The target is an anti-sigma regulatory factor (Ser/Thr protein kinase) from Succinivibrio, possibly a single domain of it: MITVKLPAKIEQLENINEKLRAYMTGELEPLLMKTQLVVEELLANICNYAYDGKSGNAEFSVGVVTFDGEPYIRISFVDGGKPFNPFKEERDPHVKDSVESRPVGGLGIHFVKNMSNHYIYSRLKECNVVDIFIEAKGYSGNK

The starting design is a 77-residue minibinder: DDDDDEEFEVDEVELFINLGDPDDPRAESLARAAAAAFLSGRMKAKFNPDNFKITVEPVPDDDDDEKEFFVVVEPIN

Backbone model:
């Protein structure tokens, strides 16, 4: 499990991607590209919606967990911005007002939903917490 | 005036959970277990499940490929 706290800015994506490349080796390497794309979308959502243009932070985590007997990559983001559940419908009506406000990622939350086996959103202690679980099929941890 | 309203010594928590398989007959019990495990891991010694009521409601499904749940964890009393 790795955890890092960063400014909530899309430029931090490369910093996170470097940490993902270092972490996701061996049996996890086949999941690296998918994980990077999911991370990009989640970070973009925080940057665009959490702080209304003000400064703020994002806490990123990645690791392997077991749920119901199966191994998963767990991707986690925590931000201290306003309440925002990225998995609910109709949460950004203002995006239609300006094309210049489009997120850098551009893949949409439907991509995240389709790439994940499970996801959780919670508002906890004035923070948004988003967890994504991607099956790590064949991961042994012993190799 | 009586001011016996206890203001949030332990906060109510709301979770939005997807567990993947919409046809799994255990889906609601798994959502309940996932919420408890999530909170236990993040709240640690502050979360005692015996002190909380966990309510699970399916989100109305407009998408046959997903089963989403709205889970509310609130203090008993």
């Amino acid at each position: 499990m790795i955890t890092v706290k960063l400014p909530a800015k899309i430029e931090q994506l490369e910093n996170i991607n470097e940490k993902l490349r270092a972490y996701m080796t061996g049996e996890l390497e086949p999941l690296l590209m998918k994980t990077q794309l999911v991370v990009e979308e989640l970070l973009a959502n925080i940057c665009n919606y959490a702080y209304d243009g003000k400064s703020g932070n994002a806490e990123f985590s990645v690791g392997v967990v077991t749920f119901d007997g199966e191994p998963y990559i767990r991707i986690s983001f925590v931000d201290g911005g306003k309440p925002f559940n990225p998995f609910k419908e109709e949460r950004d009506p203002h995006v239609k007002d300006s094309v210049e406000s489009r997120p850098v990622g551009g893949l949409g939350i439907h991509f995240v939903k389709n790439m994940s086996n499970h996801y959780i959103y919670s508002r906890l202690k004035e923070c948004n917490v988003v967890d994504i679980f991607i099956e790590a099929k064949g991961y042994s941890g012993n190799k | 005036d009586d001011d016996d309203d206890e203001e949030f010594e332990v906060d109510e928590v709301e979770l939005f959970i997807n567990l993947g398989d919409p046809d799994d007959p255990r889906a609601e019990s798994l959502a309940r277990a996932a919420a408890a495990a999530f909170l236990s891991g993040r709240m640690k010694a502050k979360f005692n499940p015996d002190n909380f009521k966990i309510t699970v409601e399916p989100v109305p499904d407009d998408d046959d490929d997903e089963k989403e749940f709205f889970v509310v964890v609130e203090p008993i009393n």

The site lies mainly on a β-sheet of the target. The binder's first strand pairs with the target strand carrying Y119 and Y121, while its first helix lies across target F67, I120 and V129. All structures and outcomes here are computed, not measured.

## Mutant 1

What does A34K+L39T, in the binder's first helix, do to the starting design?

Result: The pair is predicted to diminish binding and is dropped. Originally A34 rests against target F67 and L39 grazes target L124, but the mutant has no reliable pose. Polar side chains may suit these greasy neighbours poorly, though either mutation could be responsible.

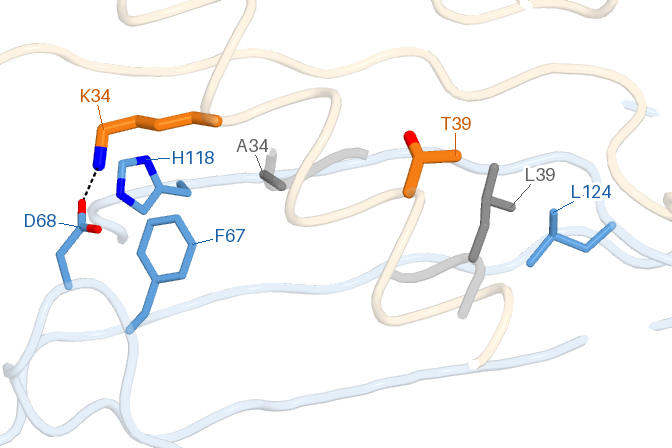
A34K+L39T near target F67, D68, H118 and L124, with old side chains gray, new ones orange and target residues blue. The close-ups each come from a single predicted structure, whose polar contacts are dashed; the discussion ignores those that don't recur across predictions.

## Mutant 2

How does E14Q, in the binder's first strand, fare?

Result: This mutation is predicted to diminish binding, so E14 stays. Its backbone hydrogen-bonds to target S122, which glutamine could also do, yet the mutant cannot be placed with confidence. The contacts do not explain why.

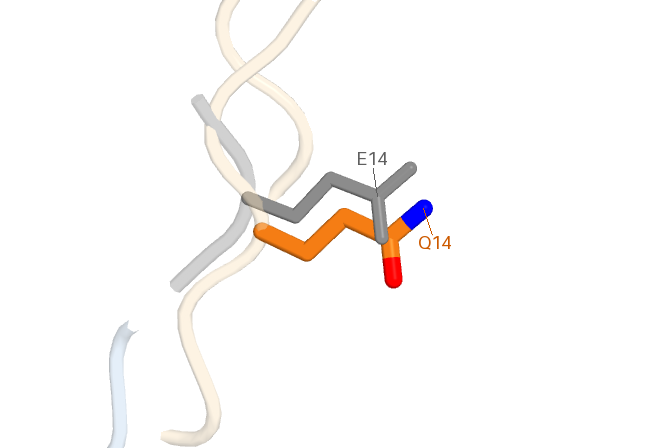
E14Q, with no target residue close enough to draw.

## Mutant 3

What follows from F16Y, which adds a hydroxyl on the same strand?

Result: F16Y is predicted to diminish binding and is set aside. F16 nestles against target N85, F87, K88 and Y119 while its backbone pairs with Y121. With tyrosine the pose is uncertain, perhaps because the hydroxyl finds neither room nor a partner.

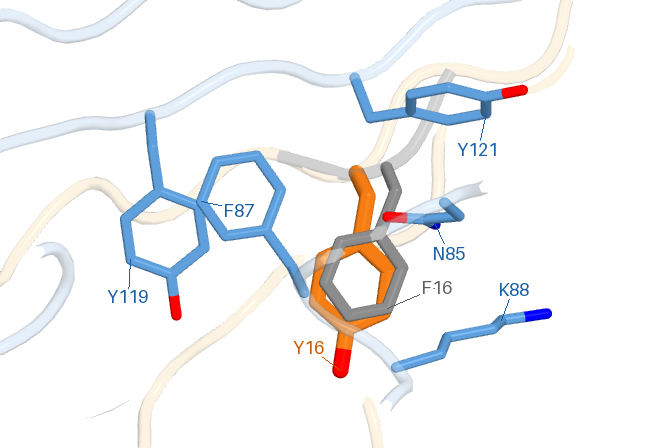
F16Y beside target N85, F87, K88, Y119 and Y121.

## Mutant 4

What is the effect of A37I in the first helix?

Result: A37I is predicted to boost binding greatly and becomes the running best. Alanine makes no consistent contact, whereas isoleucine reaches target F67 and F133, and its backbone hydrogen-bonds to target R74. The branched side chain probably fills a hydrophobic gap that a methyl group leaves open.

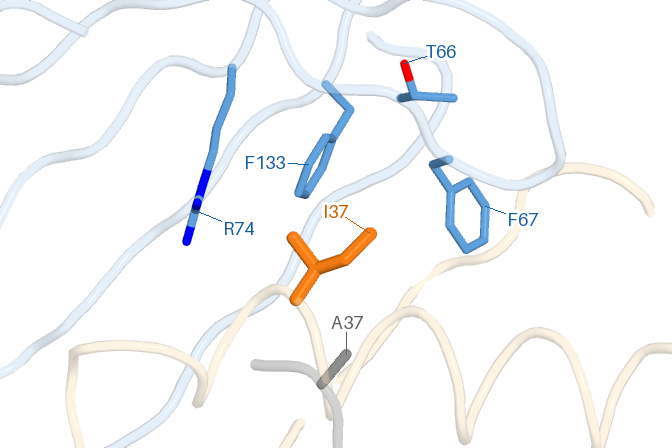
A37I among target T66, F67, R74 and F133.

## Mutant 5

How does R42Q+E66K, altering two binder loops, compare with the running best?

Result: Together they are predicted to diminish binding, and neither is kept. Q42 still touches target L124 and V129 but lacks arginine's salt bridge to D131 and hydrogen bond to S76. K66 trades a hydrogen bond with target Y119 for one with the S116 backbone. Losing the salt bridge is a plausible cause, but that change is not isolated.

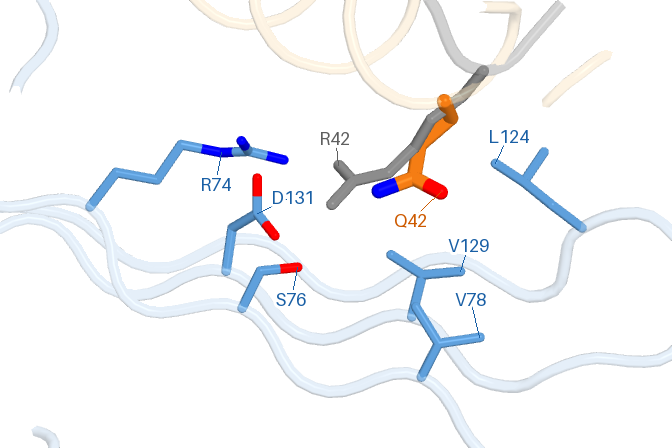
R42Q near target R74, S76, L124, V129 and D131.

## Mutant 6

What happens with G20Q+F38I, one in a loop and one in the first helix?

Result: The combination is predicted to diminish binding sharply and is discarded. G20 only brushes target N117 and H118, while F38 covers I120, S122, L124, V129 and D131. No dependable pose emerges for the mutant. Isoleucine may cover too little of that patch, or the loop may need glycine's flexibility.

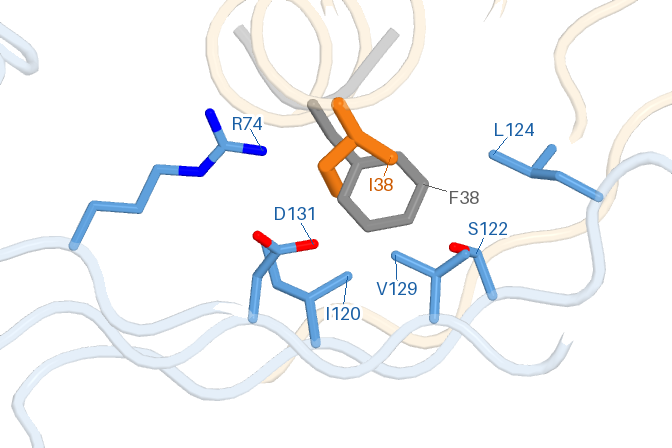
F38I near target I120, S122, L124, V129 and D131.

## Mutant 7

What does F16Y+R42F do to the running best?

Result: It is predicted to diminish binding severely and goes no further. The model cannot settle on a pose. Phenylalanine cannot reproduce the bonds from R42 to target D131 and S76, but tyrosine in place of F16, beside target F87, already fares poorly in mutant 3. Both may contribute.

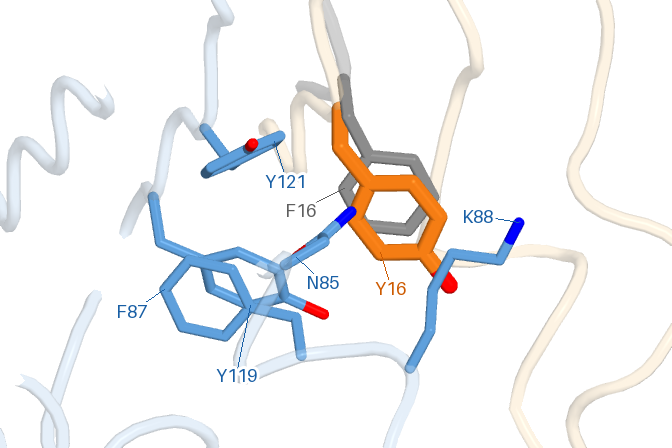
F16Y next to target N85, F87, K88, Y119 and Y121.

## Mutant 8

How does F8H+A34L, in an early loop and the first helix, turn out?

Result: This pair is predicted to boost binding and joins A37I in the running best. L34 keeps alanine's contact with target F67 and extends to H118 and F133. Elsewhere, binder L39 now meets target L124 and N18 gains a backbone hydrogen bond to H118, while L30 and A33 each lose contact. Fuller hydrophobic packing is a likely benefit, yet H8 may also matter despite having no regular partner on the target.

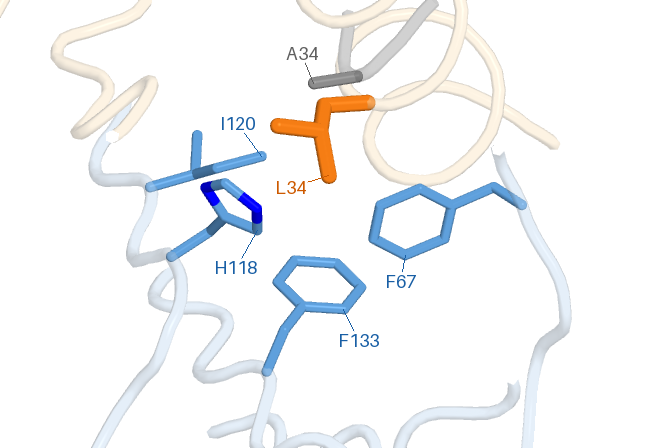
A34L among target F67, H118, I120 and F133.

## Mutant 9

What comes of enlarging a ring in the first helix with F38W?

Result: F38W is predicted to diminish binding greatly, so F38 remains. Tryptophan retains the contacts with target I120, S122, V129 and D131 and even adds a hydrogen bond to D131. Other packing is gained too, but binder I37 loses target R74 and N18 loses its bond to H118. The bulkier ring may push the binder into a poorer fit.

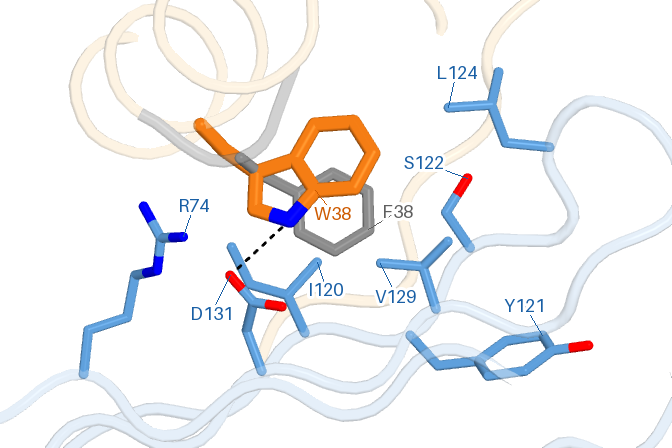
F38W near target R74, I120, S122, V129 and D131.

## Mutant 10

What does R42H do in the loop after the first helix?

Result: On its own, it is predicted to diminish binding and is not kept. Histidine touches target V129 and hydrogen-bonds to D131, but the salt bridge and the contacts with S76 and L124 disappear. Binder I37 also parts from target R74, and L39 from L124. Arginine's reach and charge seem to outweigh the cost of lying near the positive R74.

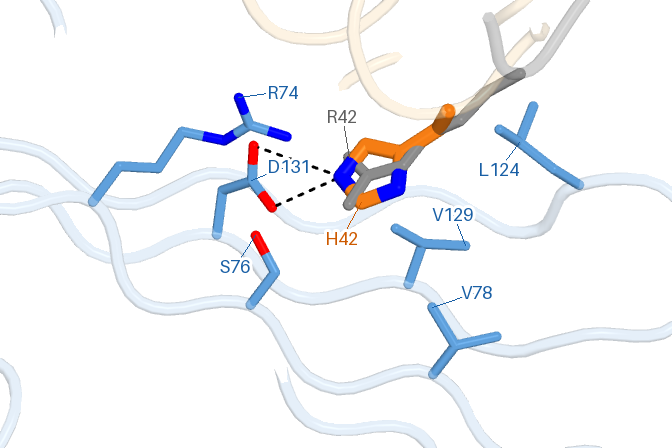
R42H near target R74, S76, L124, V129 and D131.

## Mutant 11

How does L15A+R42N, shortening a strand residue and a loop residue, fare?

Result: These mutations are predicted to diminish binding steeply and are dropped. L15 only skims target I120, Y121 and S122, whereas R42 forms the salt bridge to D131. The mutant's placement is unreliable. Short, neutral asparagine cannot replace that bridge, and L15A might also loosen the binder's own fold.

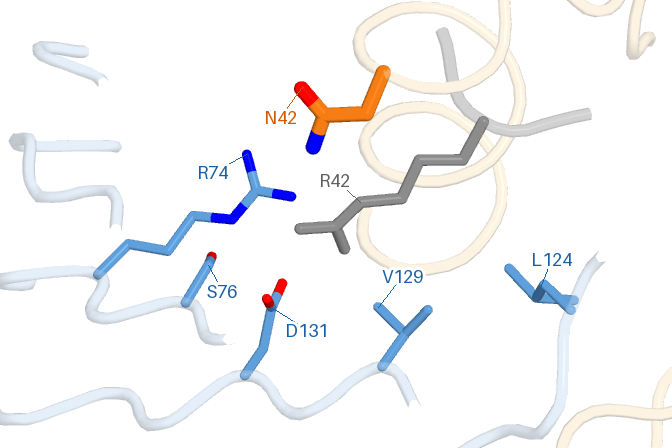
R42N near target R74, S76, L124, V129 and D131, with the mutant laid onto the earlier design's pose.

## Mutant 12

What happens when F16E puts a charge on the first strand?

Result: The mutation is predicted to diminish binding heavily, and F16 stays. Glutamate keeps the backbone pairing with target Y121 and hydrogen-bonds to N85, but gives up the ring's packing against N85, F87 and K88. Binder E68 also switches its salt bridge from target K113 to K88. Taken with F16Y, this suggests that the spot prefers a ring without polar groups.

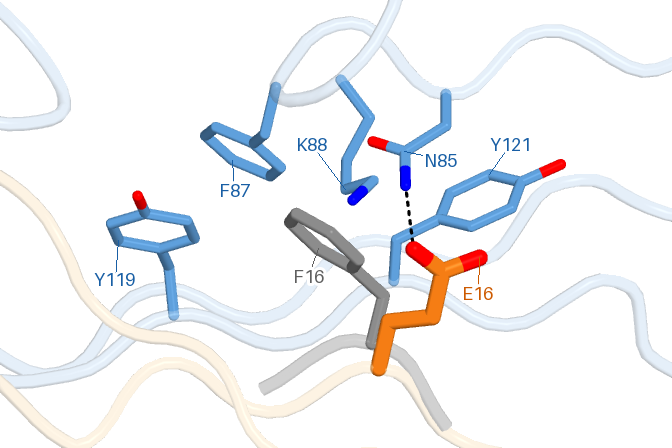
F16E beside target N85, F87, K88, Y119 and Y121.

## Mutant 13

What is the effect of E6I+H8F near the binder's N-terminus?

Result: The pair is predicted to diminish binding and is set aside. Neither position engages the target consistently, before or after. Binder L39 loses its contact with target L124, but the contacts offer no direct explanation.

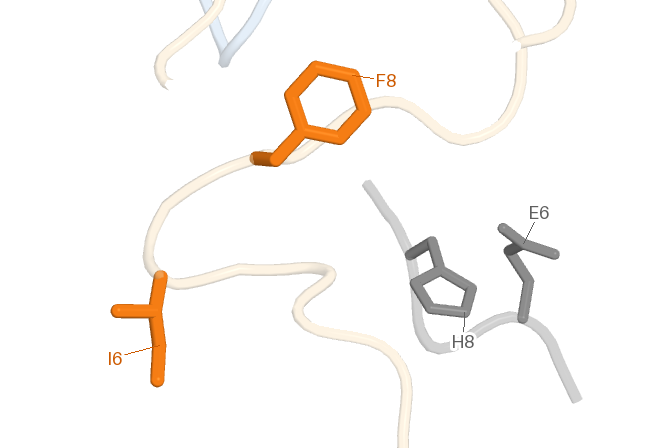
E6I+H8F, with the old binder laid onto the new pose and no target residue close enough to draw.

## Mutant 14

How does L34V+I37R, on neighbouring turns of the first helix, compare?

Result: It is predicted to diminish binding drastically and is discarded. L34 and I37 both press against target F67 and F133, and their replacements yield no trustworthy pose. Valine has less reach, and arginine would bring a charge to a hydrophobic patch beside target R74. Their separate effects are unknown.

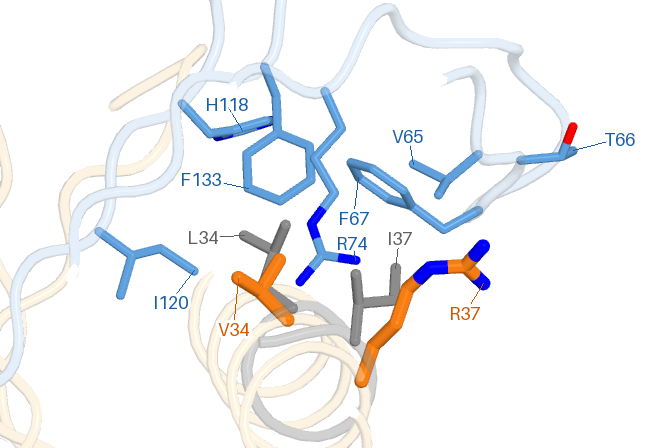
L34V+I37R near target F67, R74, H118 and F133, with the mutant laid onto the earlier design's pose.

## Mutant 15

What follows from A33I+L34G, which shifts bulk one position along the helix?

Result: The shift is predicted to diminish binding and is not adopted. I33 gains contact with target F67 and D68, but G34 only grazes F67 and I120, losing leucine's contacts with H118 and F133. The new bulk apparently fails to make up for the gap, and glycine may also destabilize the helix.

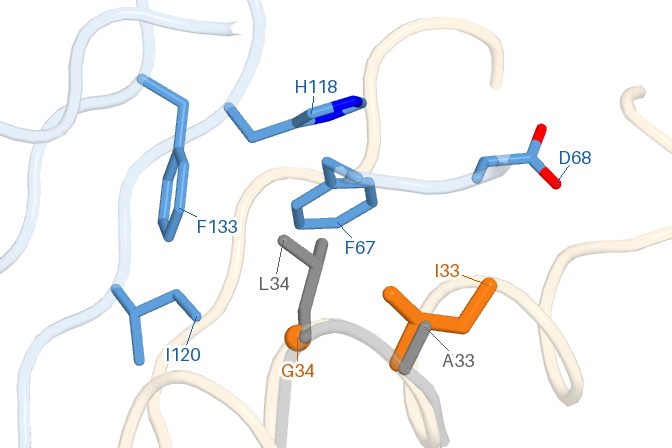
A33I+L34G near target F67, D68, H118, I120 and F133.

## Mutant 16

What does E6I do alone?

Result: It is predicted to leave binding about the same, so the running best stands. Neither side chain holds on to the target. This points to H8F as the source of the loss in mutant 13, and suggests that H8 contributes to the gain in mutant 8 by some indirect route.

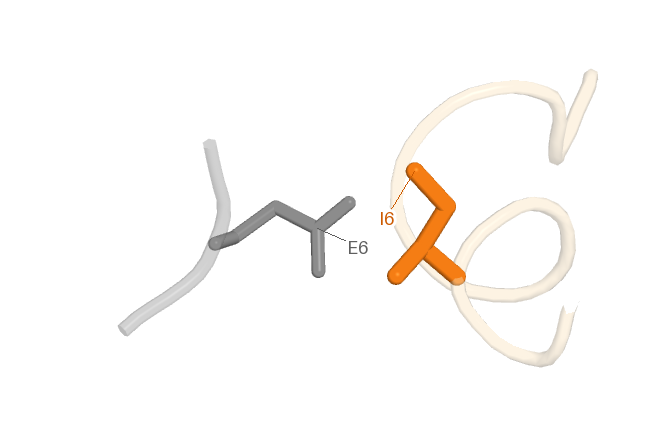
E6I, with the old binder laid onto the new pose and no target residue close enough to draw.

## The overall best

Mutant 8, carrying F8H+A34L+A37I, has a confidently modelled interface and is predicted to bind far better than the starting design: DDDDDEEHEVDEVELFINLGDPDDPRAESLARALAAIFLSGRMKAKFNPDNFKITVEPVPDDDDDEKEFFVVVEPIN

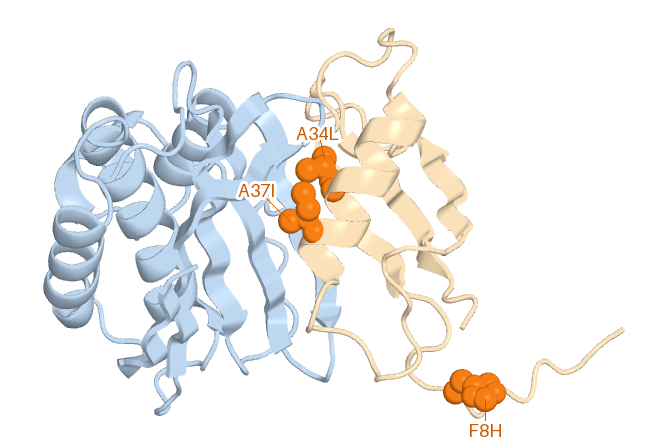
The final complex, with the target pale blue, the binder pale orange and side chains that differ from the start as orange spheres.

## What this target wants

The predictions favor a binder strand paired with target Y119 and Y121, alongside a helix that covers the sheet with hydrophobic side chains. Isoleucine at binder position 37, against target F67 and F133, gives the clearest gain, and leucine at 34 extends that patch. Phenylalanine is preferred at 16, beside target F87, and at 38, over I120 and V129. Position 42 favors arginine, which reaches target D131 and S76. E14 and H8 are also favored, for reasons the contacts do not reveal.

The predictions argue against polar side chains at 16, a larger ring at 38 and loss of the positive charge at 42. Shrinking L34 or putting a charge at 34 or 37 also looks unfavorable, although that evidence comes only from paired mutations.